# Mutating a minibinder against L-2-amino-thiazoline-4-carboxylic acid hydrolase

The starting design is a 63-residue, two-helix minibinder set against a mostly helical face of this bacterial hydrolase.

Target: MTGKPTNKLLYDAIKDRGTAYLMVFRELKARYGEDEAKDVMRSASRAHGLHIGRSLADCAPRDFQCMARGFAKSPDDGSVFCPDIRRLDSTCLEVKMMACPIKDAWVEAGCSEAEIITLLYCASALDEATLEAAGFDYEIELWSPGQEGCCLTRITEKTNL

Starting binder: KRNRSKEEAIRDLVDLYLSKDEVFDKFYKDYRKAEKKGDEKAMQKAHDEFMAKAQELLKEFLK

Co-folded model of the target and the binder:
């Protein structure tokens, strides 16, 4: 079913990366303050995303099927993040991640909703950079309290003019 | 206990993040190889090795 991961070992491994992300964020915050921690985590996440996004550049300018396979269903054909593809046509890919092991790590660590939102703001820089490097326009709606799953992403052809 | 410049600490934290991705890549390769053989014990072993290594790296960072 679309809302439940089907690859538990891979899910658990990615959840551990979420735990590491949280620990690094909190250490930076303790040493340098929250604004600096956010800046560093977003910068690191962008660097990672730029690397990923270059591998998707052949999907540009409008191969949304390519992006559905390479971005929305990564990793492991959607078995971990459980993408709910809400629109996929010649002009748009819209996907809601119905599971997120990284956010789950933060929930299990006892993070407040405010801290989870801050961490999602930081981590979303990975997707921003991925989509920029892949050559697309995008809109990311971060998860907010009361929603199922995690973030919603809408991808469209880049407007060069 | 380390006396590090702010820039060195930031760089170390970024490198730890990227190093953890390399550890994950090894896990994924070992896991997929075992999965193709249907070897559930090898799948679990790959996972357990990843978790142990990842925790070792994180503990080193937090020292």
């Amino acid at each position: 079913m679309t809302g439940k991961p089907t690859n538990k070992l891979l899910y658990d491994a990615i959840k551990d990366r979420g735990t590491a992300y949280l620990m690094v964020f909190r250490e930076l915050k303790a040493r340098y303050g929250e604004d600096e921690a956010k800046d560093v985590m977003r910068s690191a996440s962008r660097a990672h995303g730029l690397h990923i996004g270059r591998s998707l550049a052949d999907c540009a300018p409008r191969d949304f099927q390519c992006m559905a396979r390479g971005f929305a269903k990564s990793p492991d054909d959607g078995s971990v993040f459980c993408p709910d593809i809400r629109r996929l046509d010649s002009t748009c890919l819209e996907v809601k991640m119905m599971a997120c092991p990284i956010k789950d790590a933060w929930v299990e660590a006892g993070c407040s909703e405010a801290e989870i939102i801050t961490l999602l703001y930081c981590a979303s820089a990975l997707d921003e950079a991925t989509l920029e490097a892949a050559g697309f326009d995008y809109e990311i709606e971060l998860w907010s309290p009361g929603q199922e799953g995690c973030c919603l992403t809408r991808i469209t052809e880049k407007t060069n003019l | 206990k380390r006396n590090r410049s702010k820039e060195e600490a930031i760089r170390d934290l970024v490198d730890l993040y990227l190093s953890k991705d390399e550890v994950f890549d090894k896990f994924y390769k070992d896991y997929r190889k075992a999965e193709k053989k249907g070897d559930e014990k090898a799948m679990q072993k790959a996972h357990d090795e990843f978790m142990a290594k990842a925790q070792e790296l994180l503990k080193e960072f937090l020292k």

The binder's first helix makes most of the contacts, running from target Y32 and E36 past V40 and H48 to L10 and N7. Its second helix lies along target L9, A13, D16, A20 and V24. All structures and outcomes here are computed, with no experimental check.

## K to R at position 20

Binder K20 forms a salt bridge with target D16 and touches target A20. The predicted effect is positive, making this variant the current lead. Arginine keeps both contacts, while binder Y17 gains target R17 and A20. Other contacts come and go, so the cause is unclear.

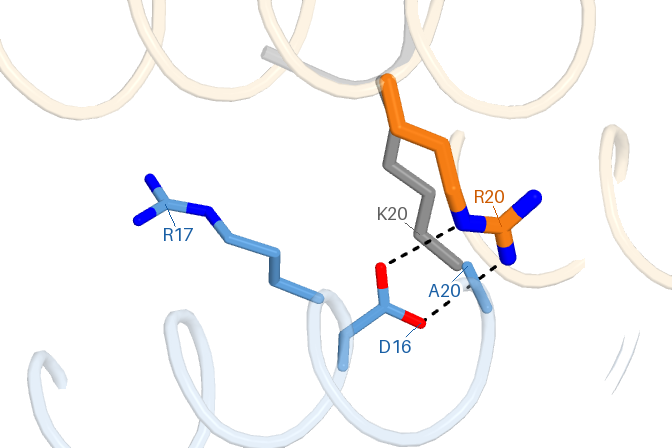
K to R at position 20 near target D16, R17 and A20, with the old side chain gray, the new one orange and target residues blue. Dashes in these pictures mark polar contacts in a single prediction; some don't hold up in repeat predictions, and the text doesn't count them.

## D to P at position 21

Binder D21 pairs with target R17 and hydrogen-bonds to target H48. Predicted affinity is far lower, and the variant cannot be placed reliably. Proline removes the carboxylate and probably distorts the first helix.

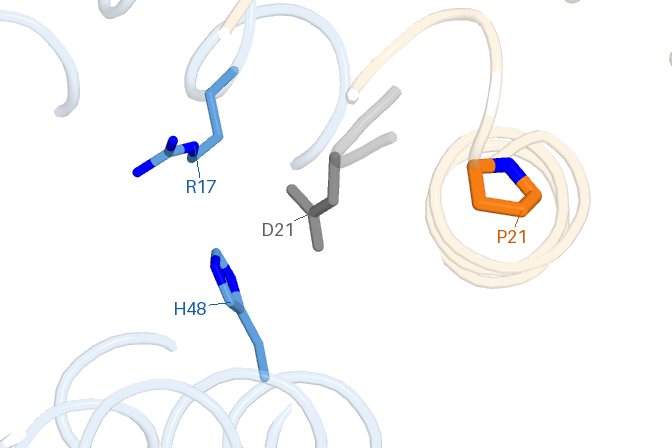
D to P at position 21, overlaid near target R17 and H48.

## R to K at position 32

Binder R32 makes a salt bridge with D76, in a target loop. The mutation is predicted to stabilize the complex and joins the current lead. Lysine keeps the bridge, and binder Y28 gains a hydrogen bond to the D76 backbone, perhaps because the slimmer side chain lets that loop approach.

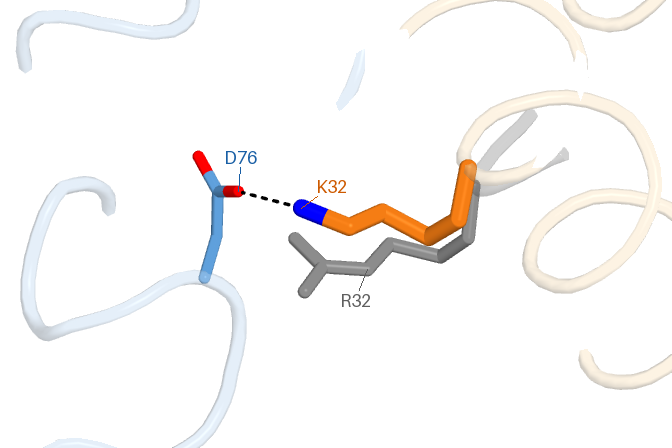
R to K at position 32 beside target D76.

## K to H at position 1

Binder K1 has no lasting contact with the target. Predicted affinity is essentially unchanged, so K1 stays. Histidine finds no partner either.

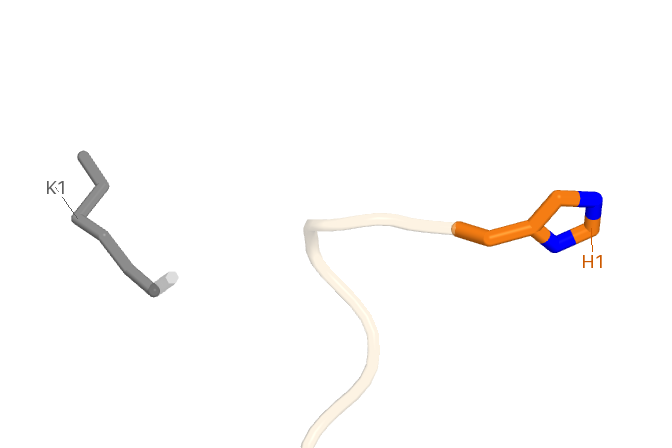
K to H at position 1, in an overlay with no target residue nearby.

## H to R at position 47

Binder H47 rests against target L9. This mutation is predicted to weaken binding severely, leaving no dependable pose. A long, charged side chain may fit poorly against that leucine.

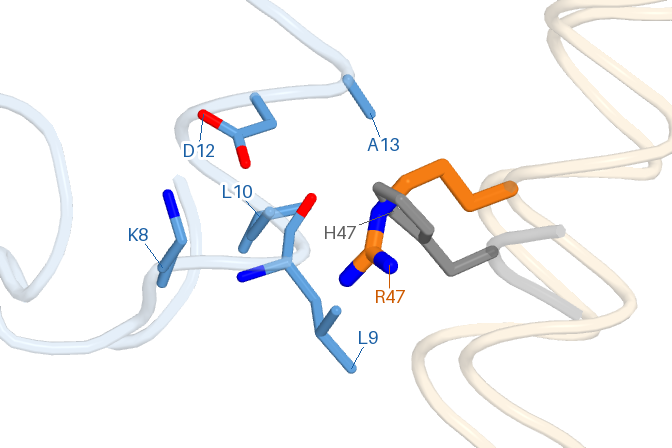
H to R at position 47, overlaid near target K8, L9 and D12.

## F to L at position 50

In the current lead, binder F50 covers target A13 and D16. The predicted effect is strongly negative. Leucine reaches only A13, suggesting that a broad ring fills the space over this small residue better.

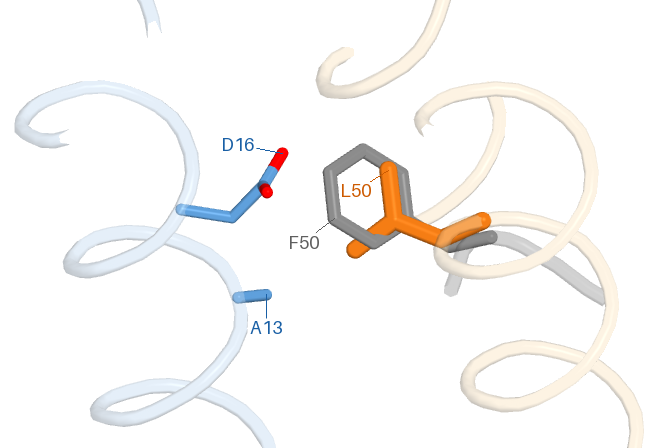
F to L at position 50 beside target A13 and D16.

## L to M at position 16

Binder L16 makes no consistent target contact. The predicted effect is neutral, and leucine remains. Methionine also stays clear of the target. The salt bridge from binder D21 to target R17 disappears, apparently without cost.

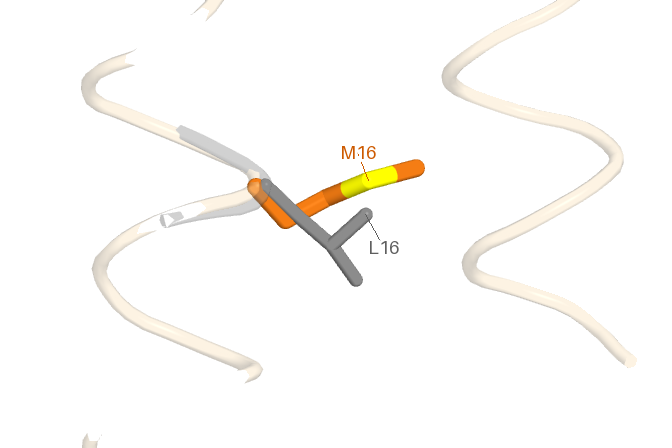
L to M at position 16, with no target residue nearby.

## F to R at position 50

The ring of binder F50 still lies over target A13 and D16. Arginine is predicted to destabilize the complex greatly, and no trustworthy pose emerges. Any attraction to D16 presumably cannot make up for losing the aromatic surface.

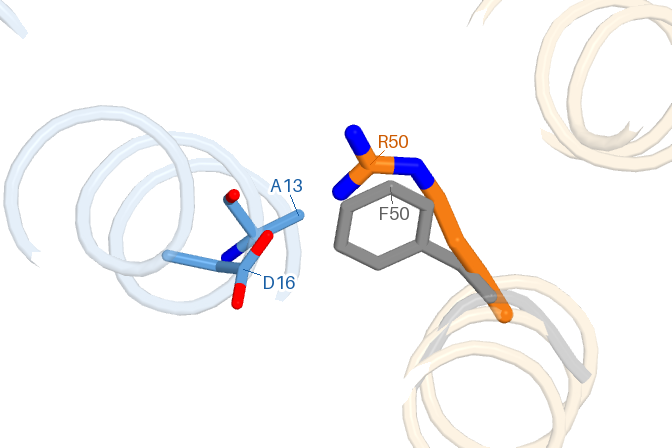
F to R at position 50, overlaid near target A13 and D16.

## M to F at position 43

Binder M43 only grazes target L9. Predicted affinity is much lower, with the binder's placement uncertain. So light a contact does not explain this, though a rigid ring might crowd the binder's own fold.

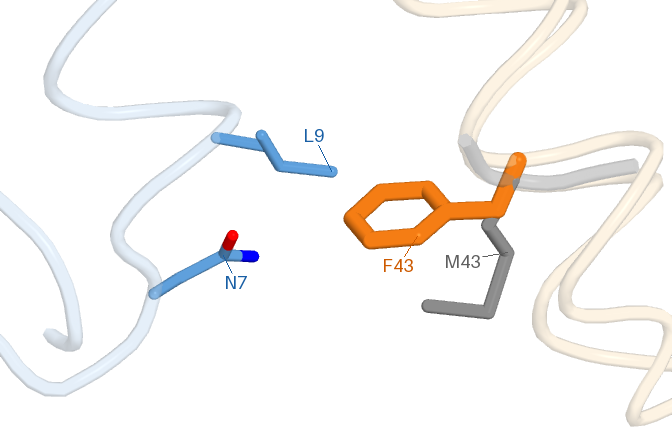
M to F at position 43 near target N7 and L9.

## Q to F at position 44

Binder Q44 also just brushes target L9. The mutation is predicted to weaken binding. Phenylalanine makes fuller contact with L9, so the contacts leave the loss unexplained.

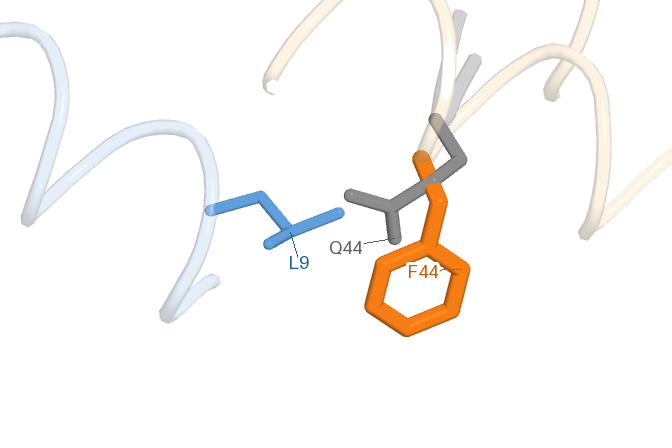
Q to F at position 44 beside target L9.

## Y to H at position 17

Binder Y17 touches target R17, A20 and Y21. Histidine is predicted to strengthen binding greatly, and the current lead now carries R20, K32 and H17.

The pose shifts, with H17 nestling against target Y21, A44 and H48. Binder K6 gains a salt bridge to target D39, and the backbones of binder R2 and R4 hydrogen-bond to target R31 and Y32, respectively. Binder K6 and I10 leave target Y32, and binder L13 leaves target E27. A smaller side chain probably lets the first helix settle where tyrosine was too bulky.

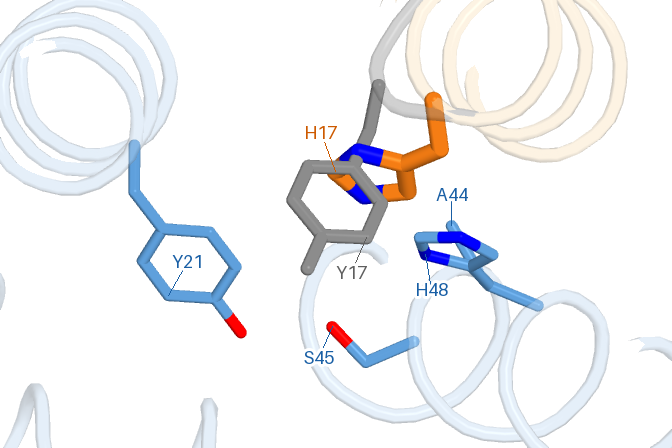
Y to H at position 17, overlaid near target Y21, A44 and H48.

## R to K at position 20

Binder R20 pairs with target D16. Restoring lysine leaves predicted affinity about level, so arginine stays. The salt bridge survives, and arginine's earlier advantage may have depended on the previous pose.

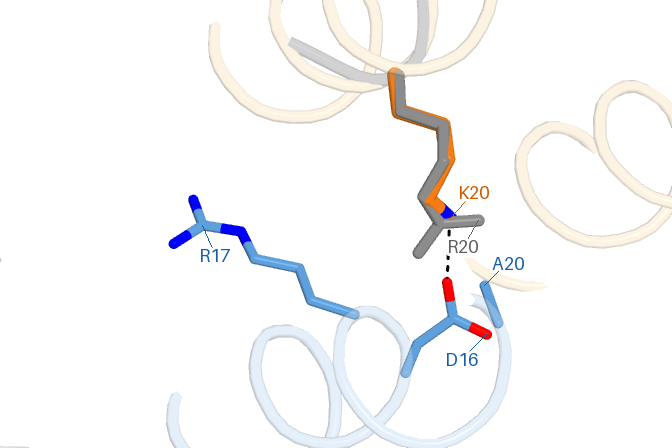
R to K at position 20 near target D16, R17 and A20.

## N to S at position 3

Binder N3 sits in the N-terminal loop without a regular target partner. The predicted effect is negligible, and N3 is retained. Serine gains no contact, while binder L62 loses target M23.

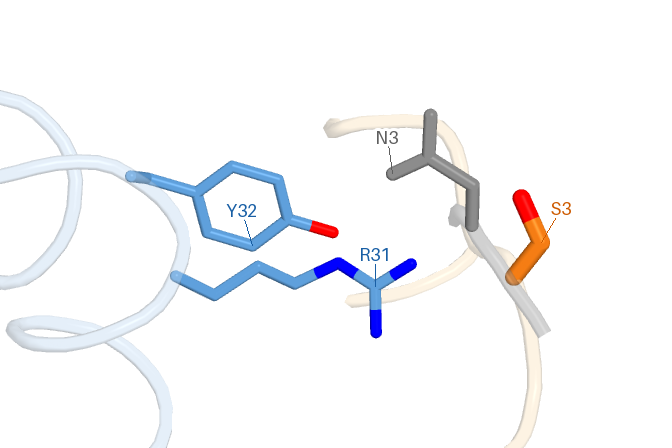
N to S at position 3 near target R31 and Y32.

## F to Y at position 50

In the shifted pose, binder F50 contacts target A13. Tyrosine is predicted to neither strengthen nor weaken binding, so the current lead stands. It keeps that contact, supporting a preference for an aromatic ring. The backbone hydrogen bonds from binder R2 and R4 vanish, suggesting they are dispensable.

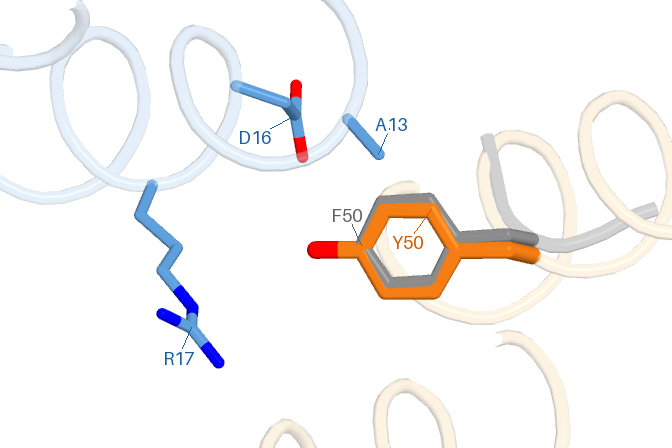
F to Y at position 50 near target A13, D16 and R17.

## F to E at position 61

Binder F61 leans on target V24. This variant is predicted to destabilize the complex. Glutamate still reaches V24, but a charge probably suits that hydrophobic surface poorly. Binder K6 also loses its bridge to target D39, and the N-terminal hydrogen bonds disappear.

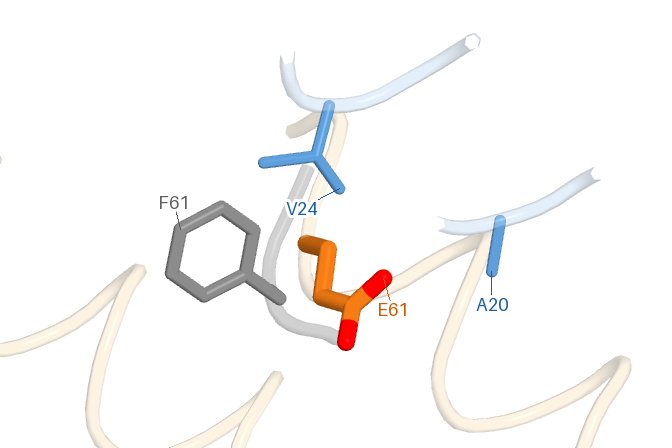
F to E at position 61 near target A20 and V24.

## K to R at position 6

Binder K6 touches target E36 and pairs with target D39. Predicted affinity hardly moves, and lysine is kept. Arginine loses E36 but preserves the salt bridge, so either positive residue seems adequate.

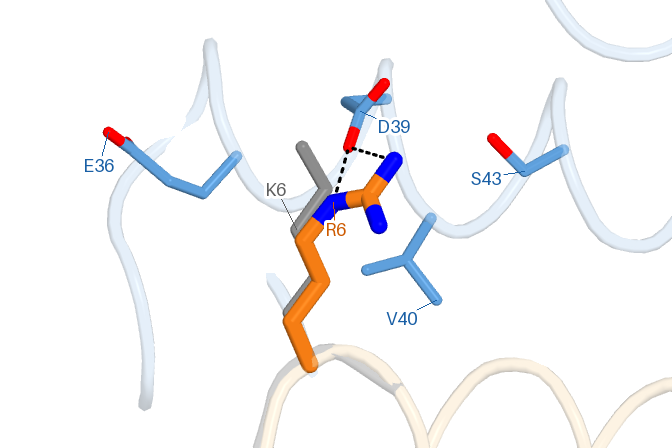
K to R at position 6 near target E36 and D39.

## H to Q at position 17

Binder H17 sits against target Y21, A44 and H48. The predicted effect is roughly neutral, leaving histidine in place. Glutamine contacts only H48, which suggests that the earlier gain owes more to shedding tyrosine's bulk than to histidine's ring.

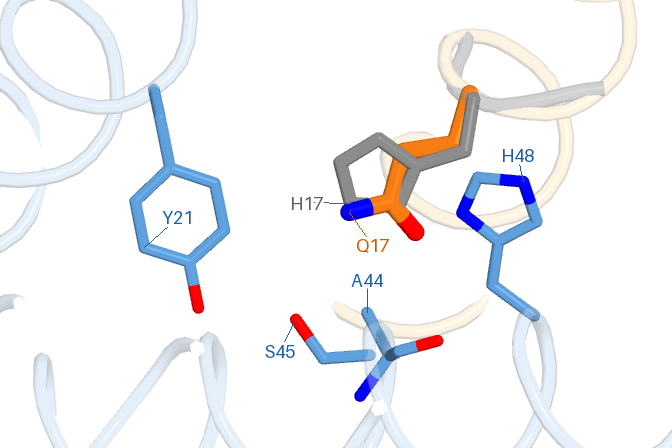
H to Q at position 17 near target Y21, A44 and H48.

## I to V at position 10

Binder I10 meets target V40, S43 and A44. There is no real change in predicted affinity, so isoleucine remains. Valine reaches the same residues, making the extra carbon look unnecessary.

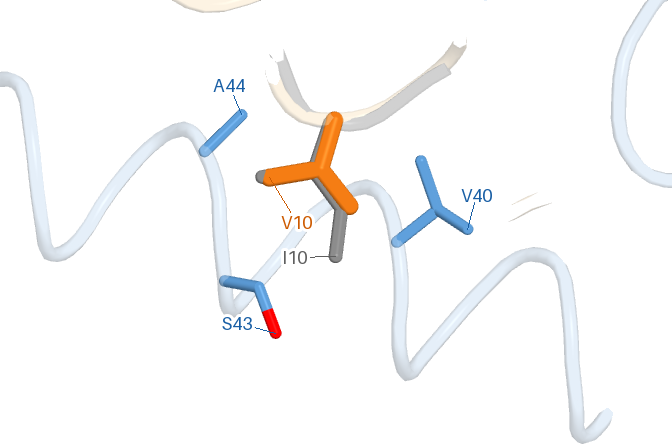
I to V at position 10 beside target V40, S43 and A44.

## V to T at position 14

Binder V14 lies against target A44 and A47. The variant is predicted to bind about as well as the current lead and does not replace it. Threonine keeps only A47, but its valine-like shape apparently suffices.

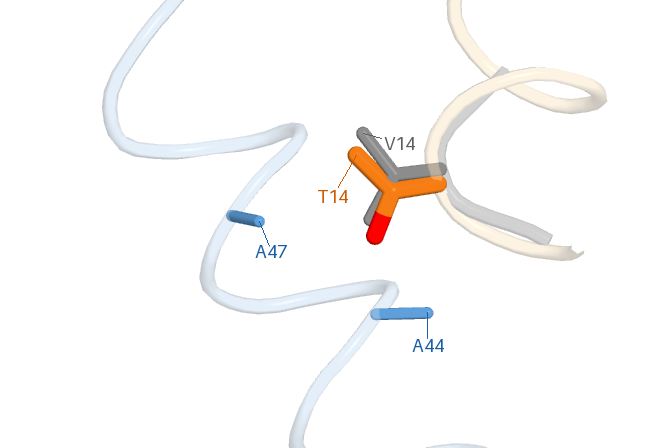
V to T at position 14 beside target A44 and A47.

## The final design and what this target wants

The best design combines K to R at position 20, R to K at position 32 and Y to H at position 17. Its interface is modelled with confidence, and its predicted affinity is far higher than the starting design's.

Final binder: KRNRSKEEAIRDLVDLHLSRDEVFDKFYKDYKKAEKKGDEKAMQKAHDEFMAKAQELLKEFLK

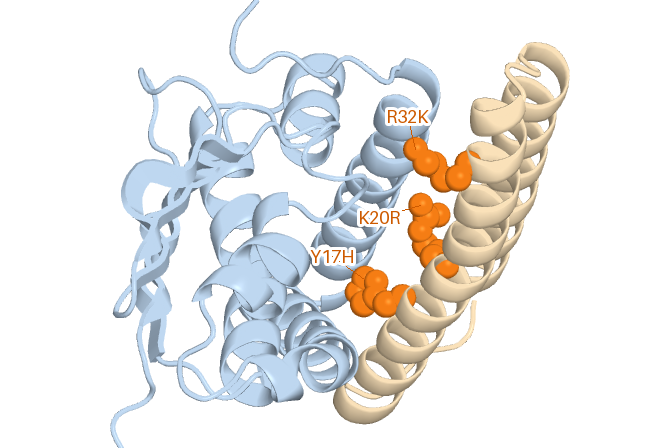
The final complex, with the target pale blue, the binder pale orange and the mutated side chains as orange spheres.

The predictions favor a medium-sized polar residue, histidine or glutamine, at binder position 17 facing target H48. They favor an aromatic ring at binder 50 over target A13, and phenylalanine over glutamate at binder 61 against target V24. Compact, branched side chains serve at binder 10 and 14, along target V40 to A47. Binder F24, F27, Y28 and Y31 cover the area around target L9 and L10, although they go untested.

Positive residues at binder 6, 20 and 32 pair with target D39, D16 and D76, respectively. Lysine is preferred at 32, while either lysine or arginine serves at 6 and 20 in the final pose.

On the binder, the predictions argue against tyrosine at 17, proline in place of D21, arginine in place of H47, leucine or arginine at 50, and phenylalanine at 43 or 44 beside target L9.